User: The target is non-specific lipid transfer protein GPI-anchored 8 from Arabidopsis thaliana.

Target sequence: QFFGDVQQAMRCVAKLMPCQPYIHLSIPPPPLCCNPMKQIAEKDVSCLCTAFKHPDLLRFLALTKENAIKILDSCGINHDPSVCNKTNPSSPAALPEAATS

Starting minibinder: MTEEEREKEIEINKVILQFKDELDALKRKAAKKMFKELGIKDPKIQKAIKDKMEKQFKENFEKDEKRLKELLAQ

Structure prediction before any mutation:
Amino acid sequence: QFFGDVQQAMRCVAKLMPCQPYIHLSIPPPPLCCNPMKQIAEKDVSCLCTAFKHPDLLRFLALTKENAIKILDSCGINHDPSVCNKTNPSSPAALPEAATS
Amino acid sequence: MTEEEREKEIEINKVILQFKDELDALKRKAAKKMFKELGIKDPKIQKAIKDKMEKQFKENFEKDEKRLKELLAQ
């Protein structure tokens, strides 16, 4: 059920709110941010995959897929970028309207 | 845009708006924890950080509200 999947993804993404203040800072994320990120990456990666598929959910944290990956790397969290491809092999849609900052 | 894509986008925006109060509370909690973690005690600096987070949060919600109204109008 699509609505239920999005609700679960939002509850999961909301746990990453402690990372939001650090996205624009040039300091390593503290355990306050890294601990929920690690927990999700290890135990609930499907939540992140749903959020990456629906970027409107990430926008509240000022996150993109790229920023989220940078946080994972800064936290020292190993991640497999192919995991989301397995669960939902995507095809590109309309590329010419890629967002600008 | 297909009707299925429109219905899914409407559902996404409804979920985001349903969580608005919870996300706002989490935003304020995150600012407090950051101030404690980094030892930020100066009220001018605390206000500047809170104002920036509030502006970003407001802009994101306004974007979602506008998009939902557009989707429902068609």
């Amino acid at each position: 059920q699509f609505f239920g999947d999005v609700q679960q993804a939002m509850r999961c993404v909301a746990k990453l709110m402690p990372c939001q203040p650090y996205i624009h800072l040039s300091i390593p994320p503290p355990p306050l941010c890294c601990n929920p990120m690690k927990q999700i990456a290890e135990k609930d990666v499907s939540c992140l995959c749903t959020a990456f598929k629906h970027p409107d959910l990430l926008r509240f944290l000022a996150l993109t897929k790229e920023n989220a990956i940078k946080i994972l790397d800064s936290c020292g969290i190993n991640h497999d970028p192919s995991v989301c491809n397995k669960t939902n092999p995507s095809s590109p849609a309309a590329l010419p309207e890629a967002a600008t900052s | 845009m297909t009707e299925e894509e429109r219905e899914k986008e409407i559902e996404i925006n409804k979920v985001i708006l349903q969580f608005k109060d919870e996300l706002d509370a989490l935003k304020r909690k995150a600012a407090k924890k950051m101030f404690k973690e980094l030892g930020i005690k100066d009220p001018k600096i605390q206000k500047a950080i809170k104002d920036k987070m509030e502006k970003q949060f407001k802009e994101n919600f306004e974007k979602d509200e506008k998009r939902l109204k557009e989707l429902l109008a068609q």

Model: All structures and outcomes here are computed, so each verdict rests on a prediction rather than an assay.

User: Are the binder edits I12→V, Q18→S and Q56→L bad news for binding?

Model: No, predicted binding is about the same, and the parent sequence stays. In the binder's first helix, the smaller V12 keeps target F2 but loses V6 and H54, and S18 gives up the hydrogen bond to target Q7. In the second helix, L56 loses the one to target H24. Neither bond seems essential here.

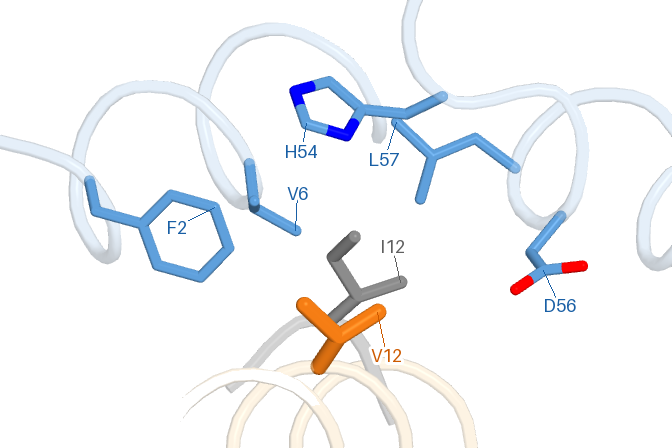
Binder I12→V near target F2, V6 and H54, with the old side chain gray, the new one orange and target residues blue. Dashes in these pictures mark polar contacts in a single prediction; some don't hold up in repeat predictions, and the text doesn't count them.

User: What do M34→Y and F61→Y do to binding?

Model: They weaken predicted binding sharply and are dropped. In the parent sequence, M34 lies against target P21, Y22 and L25, and binder F61 against target F60. The variant has no reliable placement. Tyrosine's bulk or hydroxyl may suit these nonpolar contacts poorly, but either edit could be responsible.

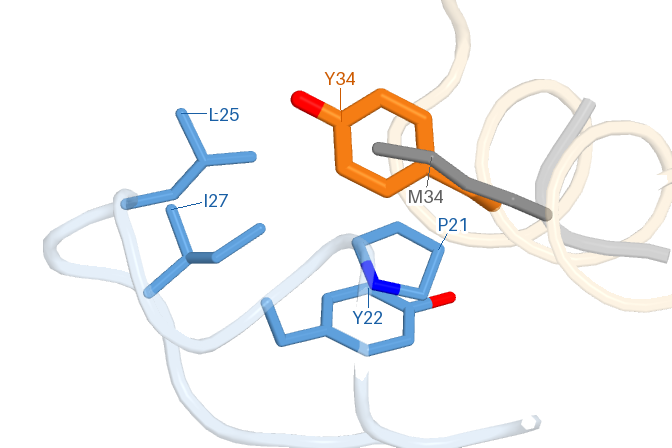
Binder M34→Y with target P21, Y22, L25 and I27.

User: Do L23→W and M34→F do anything to binding at all?

Model: Yes, they greatly weaken it in the prediction, so neither is kept. Binder L23, midway along the first helix, normally nestles among target M10, A14, M17 and F60. Both replacements are hydrophobic, so the trouble may be fitting large rings where aliphatic chains sit, though the new arrangement is too uncertain to tell.

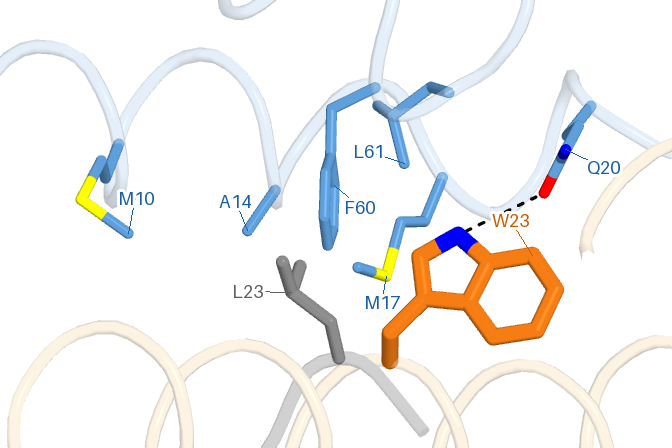
Binder L23→W with target M10, A14, M17 and F60.

User: Do V15→S and M34→K leave affinity intact?

Model: No, predicted affinity drops steeply, and the parent sequence stays. Binder V15 ordinarily fits against target F3, V6, Q7 and M10, and the variant finds no dependable position. A polar serine and a charged lysine plausibly both match their largely greasy patches badly.

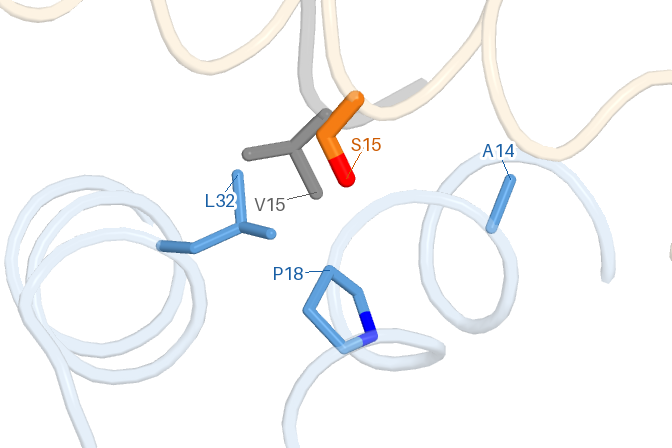
Binder V15→S, with the old binder laid onto the new pose and target A14, P18 and L32 drawn.

User: Would I16→V and M34→I strengthen the binder's grip?

Model: No, the modelled grip is far weaker, and both are discarded. Binder I16 reaches target M10, D56, L57 and F60 in the parent sequence, while the variant's contacts are unresolved. Valine shortens that side chain, and isoleucine puts a branch near the backbone at 34, so shape may matter as well as hydrophobicity.

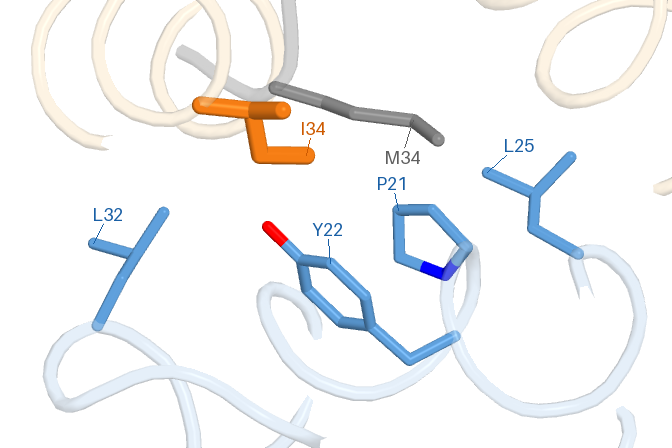
Binder M34→I with target P21, Y22, L25 and L32.

User: Is the variant with A30→N and N60→R an improvement over the parent sequence?

Model: Yes, a predicted improvement, and it becomes the parent sequence. Where binder A30 rests on target M17 and P21, N30 hydrogen-bonds to the M17 backbone. Binder R60 moves that position's hydrogen bond from the backbone of target R59 to that of F60, and lies along F60 and A62. The whole binder also shifts, bringing its F19 to target F60 and its L23 to target L61, so the gain may come from the bonds, the repacking or both.

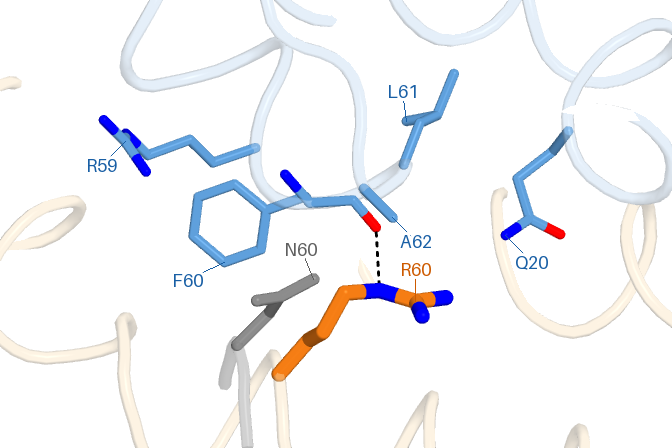
Binder N60→R with target R59, F60, L61 and A62.

User: Are E11→I and K66→N bad news for binding?

Model: Yes, predicted binding suffers badly, and the pair is dropped. Binder E11 touches target F3, while binder K66 has no lasting contact. The variant cannot be placed with confidence, and those old contacts don't explain so large a loss.

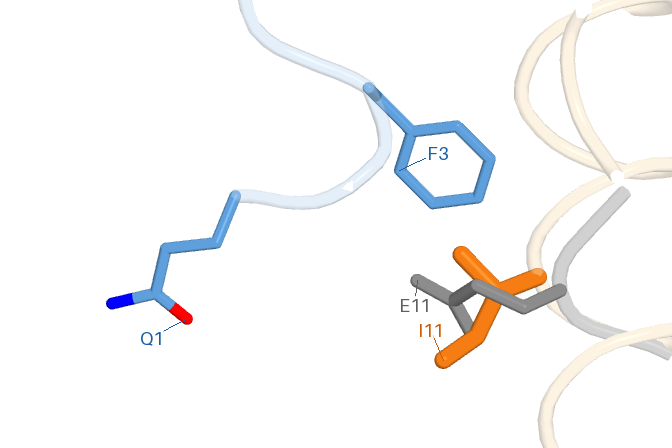
Binder E11→I with target Q1 and F3.

User: What do R67→K and L72→E do to binding?

Model: Nothing notable; computed binding holds steady, and the parent sequence stays. Late in the second helix, K67 loses arginine's salt bridge to target D56, and E72 loses leucine's packing against target F3 and V6. The binder shifts, and its I12 picks up target F2 and V6, which may compensate.

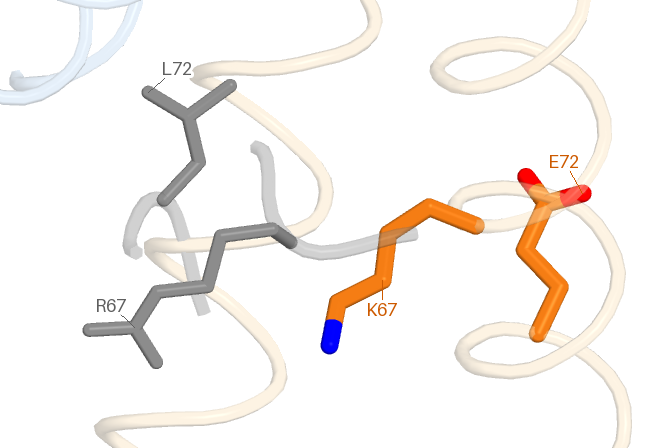
Binder L72→E and R67→K, with the old binder laid onto the new pose and no target residue close enough to draw.

User: Do E11→I, K27→N and M53→R affect binding at all?

Model: Yes, they strengthen predicted binding, and all three enter the parent sequence. As the binder shifts, its I11 covers target F2, F3 and V6, where glutamate reaches only F3. Binder positions 27 and 53 just graze the target before and after. Isoleucine plausibly suits this greasy patch, but it also appears in the poor variant with K66→N, so the accompanying edits evidently matter.

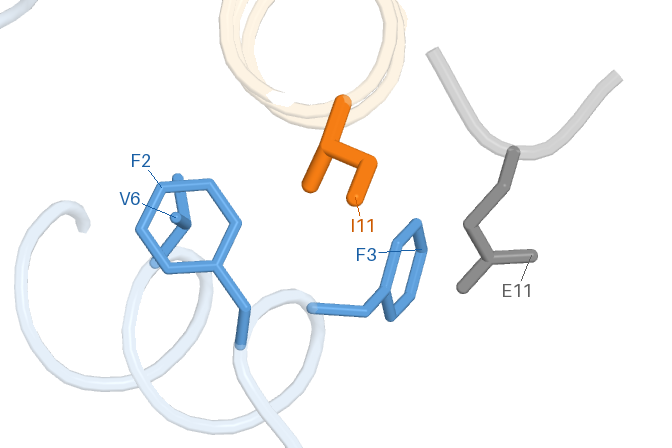
Binder E11→I, with the old binder laid onto the new pose and target F2, F3 and V6 drawn.

User: Is affinity intact after L23→M, M34→I and L38→W?

Model: No, expected affinity falls a long way, and none is kept. In the parent sequence, L23 meets target M10, M34 meets target P21, and L38 meets target Y22. No trustworthy arrangement emerges for the variant. Reshaping these side chains together may spoil the first helix's fit.

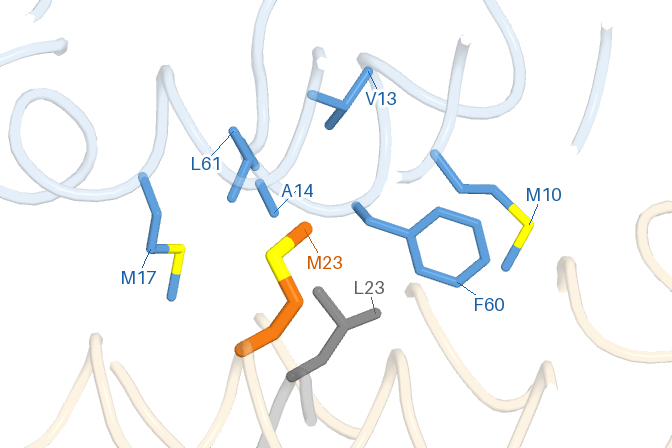
Binder L23→M with target M10, A14, M17 and F60.

User: Would L38→F and R67→K tighten the grip?

Model: No, they weaken the predicted grip, so the parent sequence stays. Binder F38 touches target Y22 just as leucine does, and K67 only brushes target D56, where arginine has no stable contact. Elsewhere, binder I11 loses target V6 and binder I12 loses target D56, while binder E9 approaches that same aspartate. Lost packing and charge repulsion may both contribute.

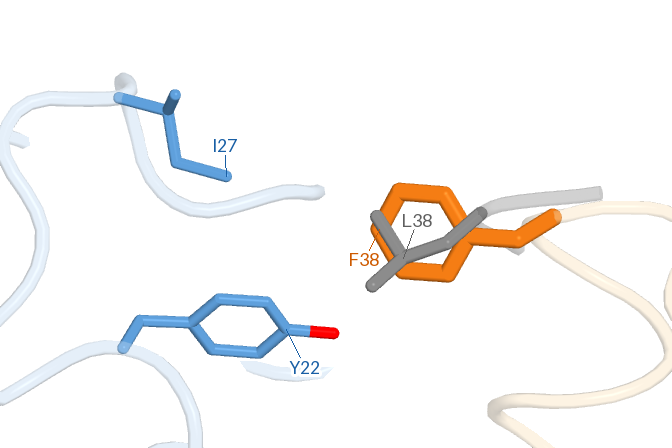
Binder L38→F with target Y22 and I27.

User: Do K32→P and K63→R improve on the parent sequence?

Model: No, they are a predicted step backward and are dropped. Neither lysine holds a target contact. Binder P32 makes none either, but proline may disturb the first helix. Binder R63 comes close to target R59, where the positive charges could repel.

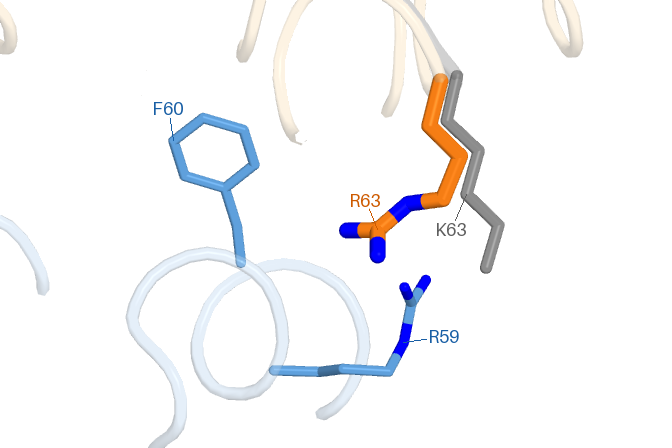
Binder K63→R with target R59 and F60.

User: Do V15→N and R60→I spell trouble for binding?

Model: Yes, modelled binding suffers severely, and both are rejected. Asparagine puts an amide where binder V15 meets target F3, V6, Q7 and M10, and isoleucine's side chain cannot replace arginine's hydrogen bond to the target F60 backbone. The new placement is unreliable. The result echoes V15→S, though neither trial isolates position 15.

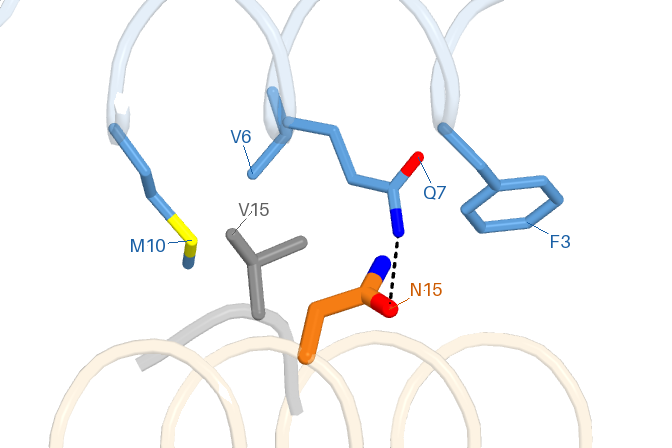
Binder V15→N with target F3, V6, Q7 and M10.

User: What happens to binding with L38→F and K52→Y?

Model: It strengthens slightly in the prediction, making this the parent sequence. Binder F38 keeps target Y22 and adds P30, and aromatic rings often sit well against proline. Binder position 52 has no steady contact either way, and binder M34 loses target P21. Since L38→F fares worse alongside R67→K, the ring alone cannot take the credit.

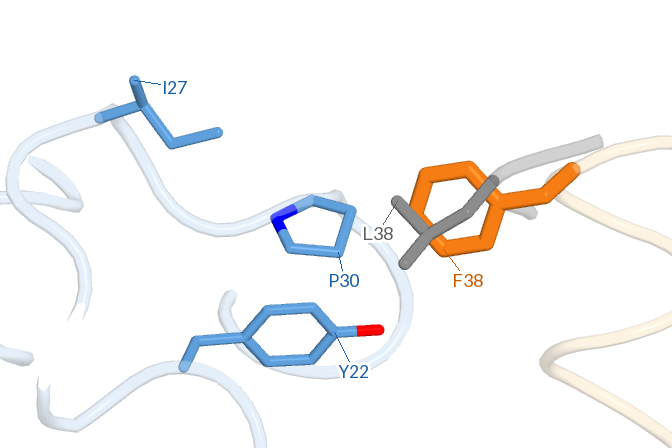
Binder L38→F with target Y22, I27 and P30.

User: Do Q18→H and L26→Y make any difference to binding?

Model: Yes, computed binding is far weaker, and neither is kept. Binder H18 loses the hydrogen bond to target Q7, while binder Y26 keeps target M17 and adds P18. Binder I16 also loses target F60. The earlier variant with Q18→S tolerates losing that bond, so tyrosine's bulk may be disturbing the packing, though histidine could contribute.

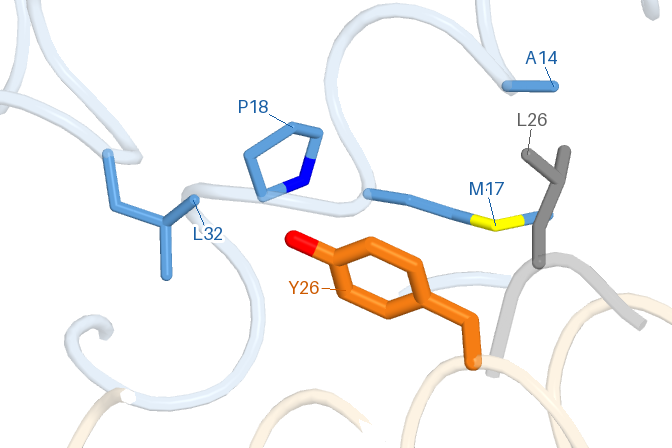
Binder L26→Y with target A14, M17, P18 and L32.

User: Do I12→V, K33→Q and F57→L leave affinity intact?

Model: Yes, predicted affinity is intact, and the parent sequence stays. Binder V12 loses target F2 but keeps V6 and D56. Binder Q33 settles against target L32, which lysine only skims, and binder L57 trades target M17 and L61 for F60. The gains and losses may cancel.

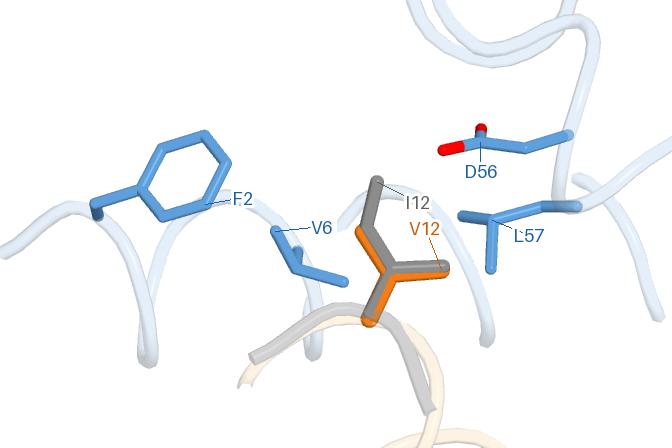
Binder I12→V with target F2, V6, D56 and L57.

User: Would E37→V and F57→W strengthen the hold on the target?

Model: No, the modelled hold weakens, and both are dropped. Binder E37 spans target P30, P31 and L32, whereas the shorter valine reaches only P30. Binder W57 keeps target M17 and L61 and adds F60, but binder L23 loses target M10. Either the shorter reach or repacking around tryptophan could be the cost.

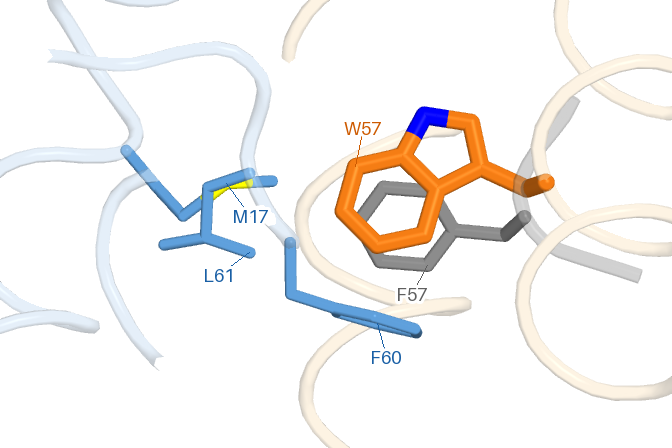
Binder F57→W with target M17, F60 and L61.

User: Is the variant with Q18→E and A73→K an improvement?

Model: No, it is predicted to be on par, so the parent sequence stays. Binder E18 preserves the hydrogen bond to target Q7, as glutamate can still accept one, and binder position 73 stays out of steady contact. A salt bridge appears between binder E22 and target R11, perhaps offset by binder I12 losing target F2 and binder L23 losing target M10.

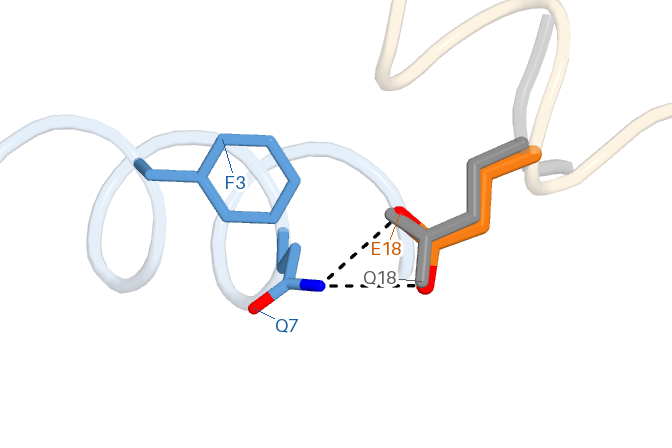
Binder Q18→E with target F3 and Q7.

User: Which design comes out best overall?

Model: The one carrying E11→I, K27→N, A30→N, L38→F, K52→Y, M53→R and N60→R. It is predicted to bind far better than the start, with a confidently modelled interface.

Final sequence: MTEEEREKEIIINKVILQFKDELDALNRKNAKKMFKEFGIKDPKIQKAIKDYREKQFKERFEKDEKRLKELLAQ

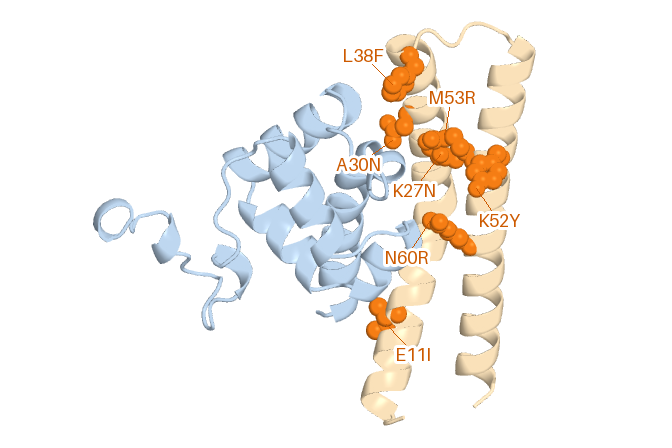
The whole final complex, with the target pale blue, the binder pale orange and side chains that differ from the start as orange spheres.

User: What does this target want from a binder?

Model: The predictions favor a long, mostly hydrophobic helical face. Binder I11, I12 and V15 cover target F2, F3 and V6, and binder I16 meets target L57 and F60. Binder F19, L23 and L26 continue across target M10 and M17. At the far end, a long side chain at 37 and leucine or phenylalanine at 38 serve the patch around target Y22 and P30.

From the second helix, binder F57 and F61 add nonpolar packing around target F60 and L61. Binder N30 and R60 are favored as a pair, with N30 ending up against target P18 and R60 bonding to the target F60 backbone. Valine at 12, serine or glutamate at 18 and leucine at 57 appear tolerated.

The predictions disfavor variants with polar residues at binder position 15, shorter ones at 16 or 37, large rings at 23 or 26, proline within the first helix, or like charges near target D56 and R59. Every variant replacing binder M34 fares far worse, so methionine is the cautious choice, although the final contacts don't explain why. All these edits come in combinations, so each single-position preference remains an inference.